Designing a minibinder against an HpcH/HpaI aldolase family protein

The surface covered by the binder comprised an early helix of the target, the strand soon after it, and the far end of the chain shown, with hydrophobic side chains in between. The target was an HpcH/HpaI aldolase family protein from Micrococcales, possibly a single domain of it. All structures and binding outcomes here were predicted by computer rather than measured.

Target sequence: MPLRLEPTFRDALAAADRPLIGMWLSTGTTLNAEICAGSGVDWLLIDMEHGPNTVISVQQQLQVIAAYRVPTIVRVPVNDAVIIKQVLDTGAQNLLVPMVGSAAEAQAAVAAVRYPPEGVRGVGSGLARSGRWGRVAGYVPEASETISLFVQIESADAV

Starting minibinder, 63 residues: SRDDRYVIVVLNLPDGRRLAIAYKGDQNVRRVDVPVGDHTYRVRFERRDGVPVPRSITDLDDQ

Predicted starting complex, target first:
Amino acid sequence: MPLRLEPTFRDALAAADRPLIGMWLSTGTTLNAEICAGSGVDWLLIDMEHGPNTVISVQQQLQVIAAYRVPTIVRVPVNDAVIIKQVLDTGAQNLLVPMVGSAAEAQAAVAAVRYPPEGVRGVGSGLARSGRWGRVAGYVPEASETISLFVQIESADAV
Amino acid sequence: SRDDRYVIVVLNLPDGRRLAIAYKGDQNVRRVDVPVGDHTYRVRFERRDGVPVPRSITDLDDQ
Repeated sequence: MPLRLEPTFRDALAAADRPLIGMWLSTGTTLNAEICAGSGVDWLLIDMEHGPNTVISVQQQLQVIAAYRVPTIVRVPVNDAVIIKQVLDTGAQNLLVPMVGSAAEAQAAVAAVRYPPEGVRGVGSGLARSGRWGRVAGYVPEASETISLFVQIESADAV
Repeated sequence: SRDDRYVIVVLNLPDGRRLAIAYKGDQNVRRVDVPVGDHTYRVRFERRDGVPVPRSITDLDDQ
């Protein structure tokens, strides 16, 4: 039986008939990530921009969340092809890229999540969790279908 | 016009916790009640250029 990746968060949003409620993972720890994954929220966010997260802490949290099948977005710290590649290699399927204010910056983010010739993401899936070390059949040719990319968020403060 | 936009809204709660709401930009979203621990937070929306955006967050259990 071939190993299959979860649907993207874009797929979940397209299928939803209501707003989806997410929770920010603020500690960088696997214990908190698992507690939140089991809480009944619709999705989670791991924040590398303003949270205490590294590439390894992202991977560790994704590993514990995987058992709960809760969609997880990772906010990368910057619109940079190297960090995007490293985060995708952890198995992250849903990225939020900050500070995208132009069409050129959006195109750069799109190129960063796609393998050549469509983009600039370096290929290493046989050595990485993204393709489950070669156990996800057809990962390299179909990788862009396993990724959702978000470039804009809004905020509101409780009064 | 591209009506298949998705919106992610971060909600900064008074106790410092962060929630978020994600939805399709064409959904008719007026109000979402979000239970968090012992509190329920009511998020009210308004339309801005045809897209629902949050207007206010109220703690329904505030004393």

The binder's first strand paired with the target's backbone along E154 to A158, and its second along L20 to W24. Each round made one or two substitutions in the template, the best design up to that point.

Round 1. I21L altered a second-strand residue that rested on the target's own I21. Compared with the template, the variant showed a predicted gain in affinity and was adopted. Leucine kept that contact, while binder Q27 reached target R18 and binder R18 lost its backbone bond to target W24. Leucine's branching may have fitted better.

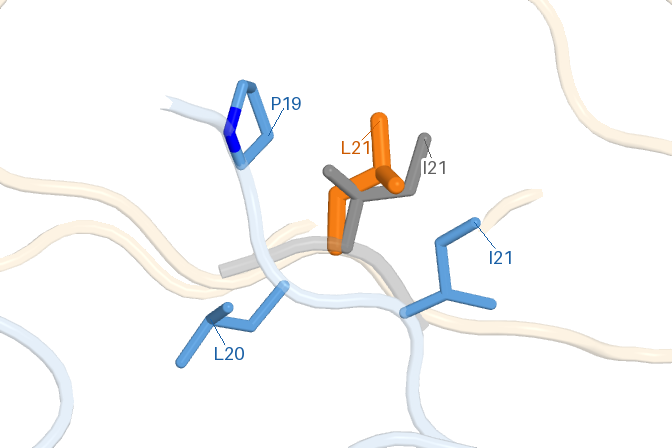
Substitution I21L beside target P19, L20 and I21, with the old side chain gray, the new one orange and target residues blue. In every panel, a dashed line is a polar contact in that particular model; the text counts only contacts that most of the models share.

Round 2. L19I came with Q27E. Binder L19 had grazed target G22, and loop residue Q27 had touched target R18 and hydrogen-bonded to the D17 backbone. Predicted affinity decreased, and the pair was dropped. Isoleucine still grazed G22, but glutamate found no lasting partner. Its charge may have been unwelcome near D17, though neither substitution was tested alone.

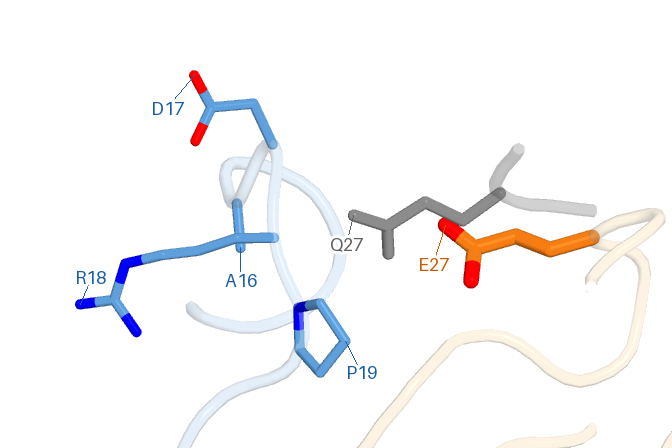
Substitution Q27E near target A16, D17, R18 and P19.

Round 3. V9N replaced a first-strand valine lying against target E154 and S155. The modelled binder held the target more loosely, so the template stood. Asparagine made no stable contact, and neighbouring I8 lost its hold on target F150, I153 and E154. Valine favors extended strands and had probably kept this stretch aligned.

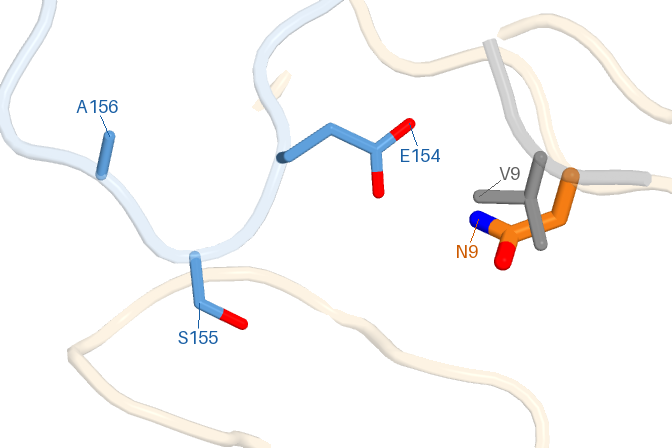
Substitution V9N beside target E154, S155 and A156.

Round 4. I8N changed the residue nestled against target W43, F150 and I153, whose backbone bonded to E154. With it applied, binding was expected to weaken sharply, and it was discarded. No reliable binding arrangement emerged, probably because a polar amide is costly to bury among hydrophobic side chains.

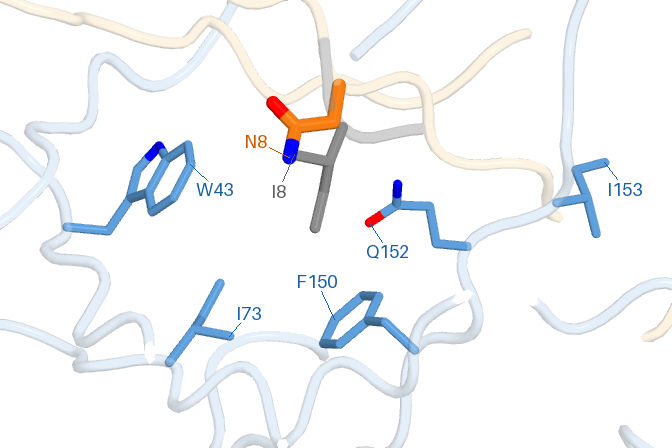
Substitution I8N among target W43, I73, F150, Q152 and I153.

Round 5. Y23K was combined with I57M. The second-strand tyrosine had covered target P19, and the fifth-strand isoleucine had met A156 and A158. Against the template, the pair showed a large predicted loss of affinity and was set aside. The model could not place the binder with confidence. Losing the ring against proline was a plausible cause, but methionine may have contributed.

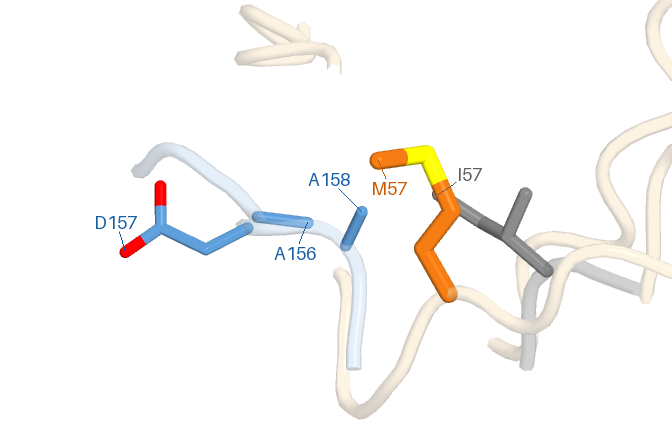
Substitution I57M near target A156, D157 and A158.

Round 6. I8Y and I57Y put tyrosines where isoleucines had touched the target's W43, F150 and I153 cluster and its A156 and A158, respectively. Computed affinity fell steeply, and the template stayed. Again there was no dependable model of the complex. The rings may have been too bulky at either site.

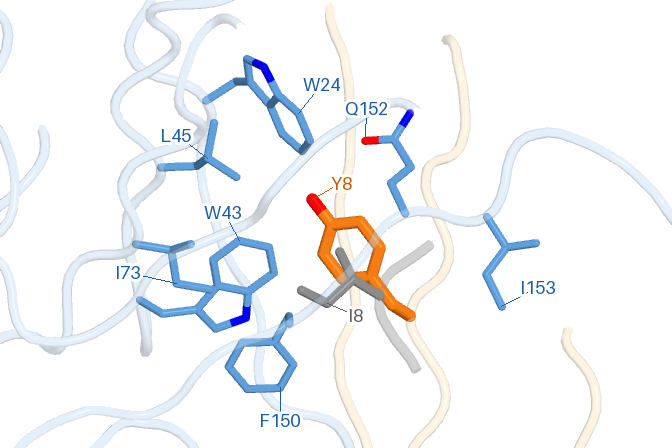
Substitution I8Y with target W24, W43, F150 and I153.

Round 7. I57Y was tried alone, replacing the isoleucine against target A156 and A158. This variant was predicted to bind more loosely and was not kept. Tyrosine only brushed target V159, and binder N12 lost its backbone bonds to A156 and A158, suggesting that the ring disturbed the strand pairing. The milder loss implied that I8Y had added to the damage in round 6.

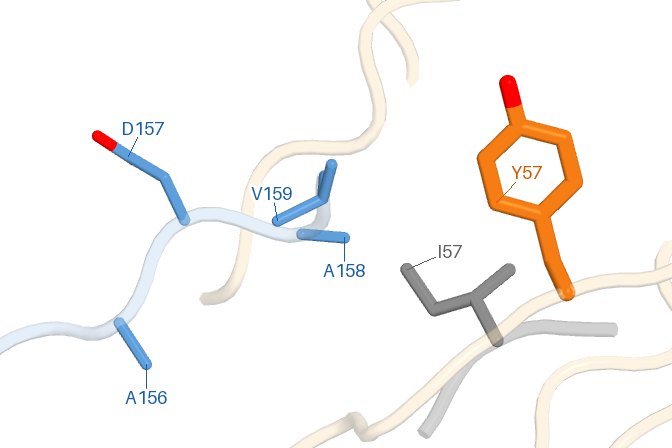
Substitution I57Y beside target A156, D157, A158 and V159.

Round 8. Y6A came with K24R. First-strand Y6 had touched target R10, L13 and F150; second-strand K24 had leaned on L13 and A14 and hydrogen-bonded to the A14 and A16 backbones. With both applied, binding was expected to strengthen, and this became the template. Alanine retained only F150, while arginine added a bond to the target's L13 backbone. Arginine suits the exposed carbonyls at a helix end, but removing tyrosine's bulk could equally have explained the gain.

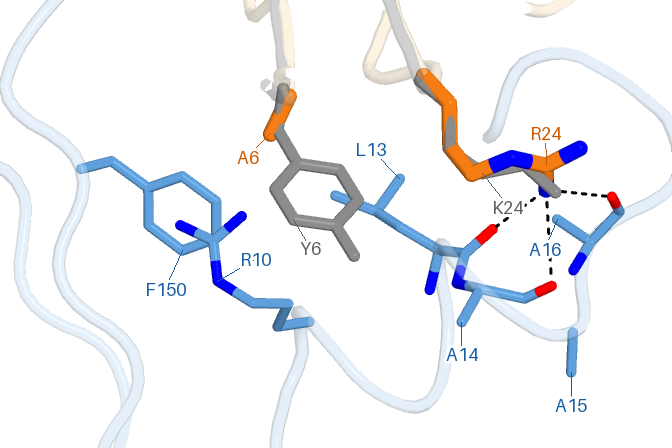
Substitutions K24R and Y6A near target R10, L13, A14, A16 and F150.

Round 9. Y23L exchanged the ring over target P19 for a branched side chain. Relative to the template, predicted affinity dropped greatly, and tyrosine was retained. Leucine still touched P19, but binder V34 left target I21 and the fifth strand's contacts shifted. Together with round 5, this suggested that the ring offered a fit, or support for the fold, that other side chains did not.

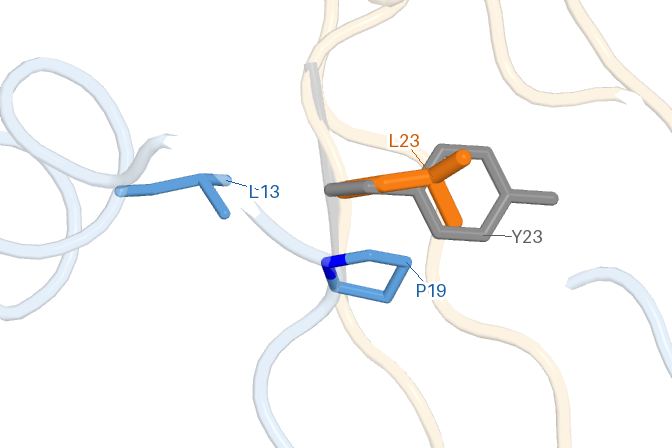
Substitution Y23L near target L13 and P19.

Round 10. I8T was paired with V34T. Binder I8 had occupied the cluster around target W43, and third-strand V34 had touched target I21. The variant's computed affinity decreased heavily, and it was rejected. No trustworthy complex was obtained. Threonine preserves branching but brings a hydroxyl, which probably suited these greasy sites poorly; their separate effects remained unknown.

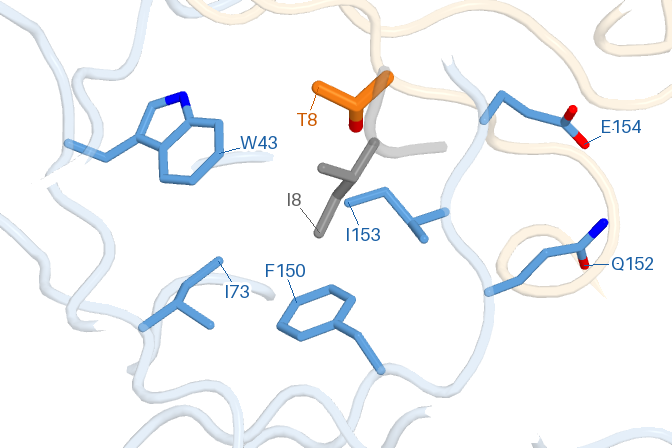
Substitution I8T, overlaid on the earlier design's pose, with target W43, F150, I153 and E154.

Round 11. L13F enlarged a first-strand residue of the binder that had scarcely reached target A158. The binder was now modelled as binding more tightly, and phenylalanine was carried forward. The ring settled against A158, probably covering nonpolar surface that leucine had left exposed.

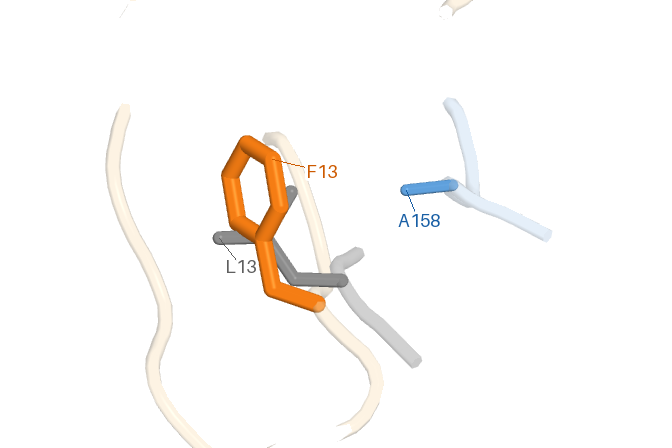
Substitution L13F beside target A158.

Round 12. L19A came with Q27M. In this template, binder L19 lay on target M23, and Q27 only skimmed target A16, D17 and R18. With both applied, binding was predicted to strengthen, and both entered the template. Alanine merely grazed target G22, whereas methionine lay across A16, R18 and P19. That flexible nonpolar contact was a likely benefit, although alanine's share could not be separated.

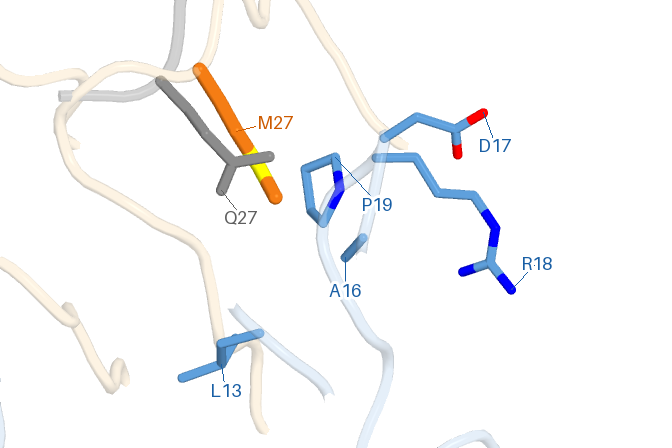
Substitution Q27M near target A16, D17, R18 and P19.

Round 13. N12D was joined by Y41Q. Binder N12 had hydrogen-bonded to target D157 and the A156 and A158 backbones; fourth-strand Y41 had no regular target contact. Compared with the template, the pair showed a large predicted loss of affinity and was abandoned. Aspartate sat close to the likewise negative D157, and binder I8 and V9 lost contacts. Repulsion probably loosened the strand, though Y41Q might also have disturbed the fold.

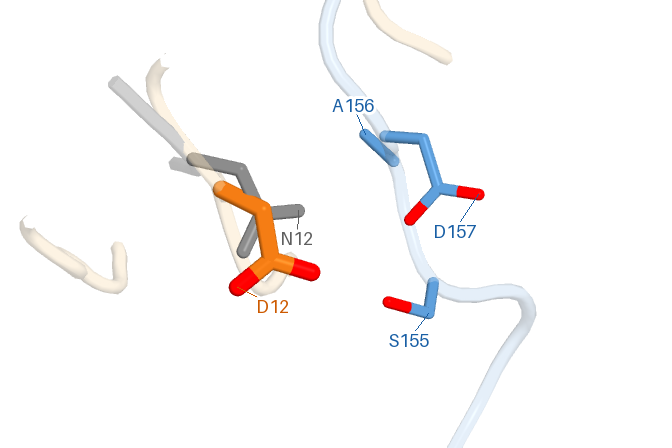
Substitution N12D beside target S155, A156 and D157.

Round 14. R24P removed the arginine that touched target L13 and bonded to the L13, A14 and A16 backbones. Predicted affinity was roughly maintained, so the template was left alone. Proline kept the L13 contact without those bonds, while binder M27 gained target D17 and binder F45 gained P19. Either the bonds mattered little or the new contacts compensated.

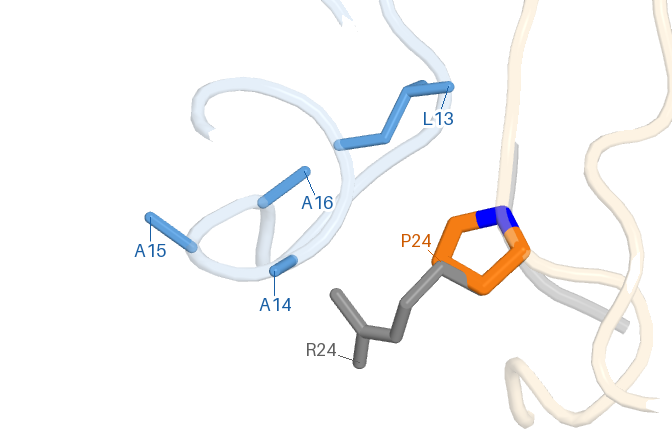
Substitution R24P beside target L13, A14, A15 and A16.

Round 15. N12M came with A19P. Binder N12 had bonded along target A156 to A158, and A19 had lightly touched G22. The modelled variant bound far more loosely and was not pursued. It docked differently, with methionine against target F9, L13 and W43, bonded to the L20 backbone, and proline making no consistent contact. Proline lacks a backbone NH and may have disrupted the second strand, or methionine may have favored the hydrophobic patch.

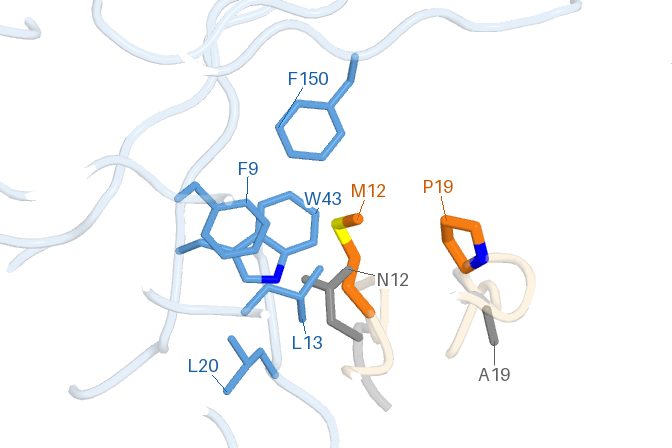
Substitutions N12M and A19P, with the old binder overlaid on the variant's pose, near target F9, L13, L20, W43 and F150.

Round 16. P54G replaced a fifth-strand proline resting on target A156. With it applied, binding was expected to weaken greatly, and proline stayed. Glycine had no persistent contact, and its flexibility probably also loosened a segment that proline had held rigid.

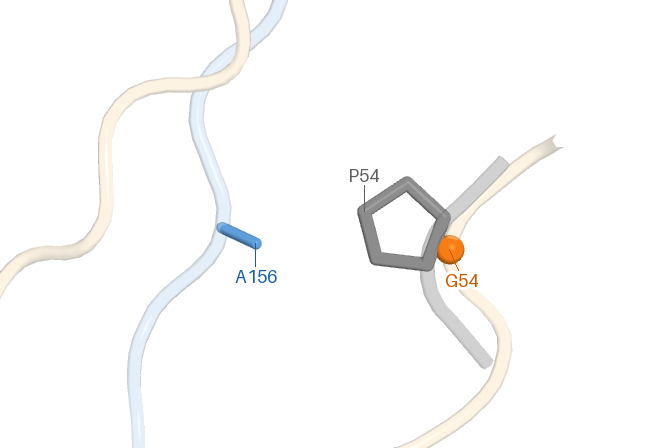
Substitution P54G beside target A156.

The best design came from round 12 and carried Y6A, L13F, L19A, I21L, K24R and Q27M. Its interface was modelled with confidence, and its predicted binding was far better than the starting design's.

Final sequence: SRDDRAVIVVLNFPDGRRAALAYRGDMNVRRVDVPVGDHTYRVRFERRDGVPVPRSITDLDDQ

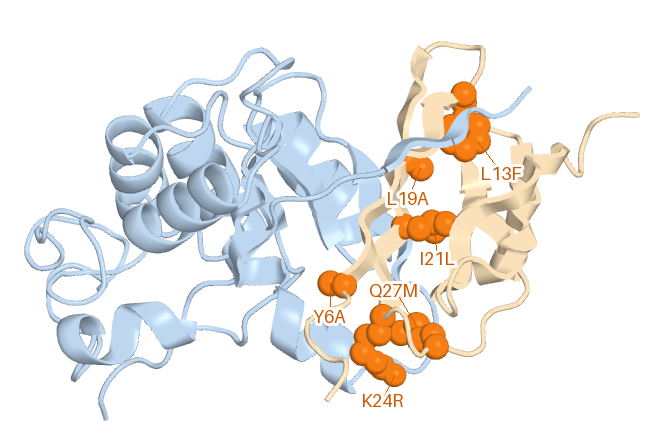
The final complex, with the target pale blue, the binder pale orange and side chains differing from the start as orange spheres.

Overall, the predictions favored a binder that paired with both target strands and covered the nonpolar surface around them. On the binder, that meant isoleucine at 8 against target W43, F150 and I153, valine at 9, and neutral asparagine at 12 beside target D157. It also meant leucine at 21 on target I21, tyrosine at 23 over P19, and proline at 54, isoleucine at 57 and phenylalanine at 13 around target A156 and A158. Methionine at 27, arginine at 24 and alanines at 6 and 19 were favored only as parts of pairs, and position 24 tolerated proline.

The predictions argued against polar residues at binder positions 8 and 9, tyrosine at 57, glycine at 54 and losing the ring at 23. Less certainly, since they were tried only in pairs, they disfavored tyrosine at 8 and negative charges facing the target's D17 or D157.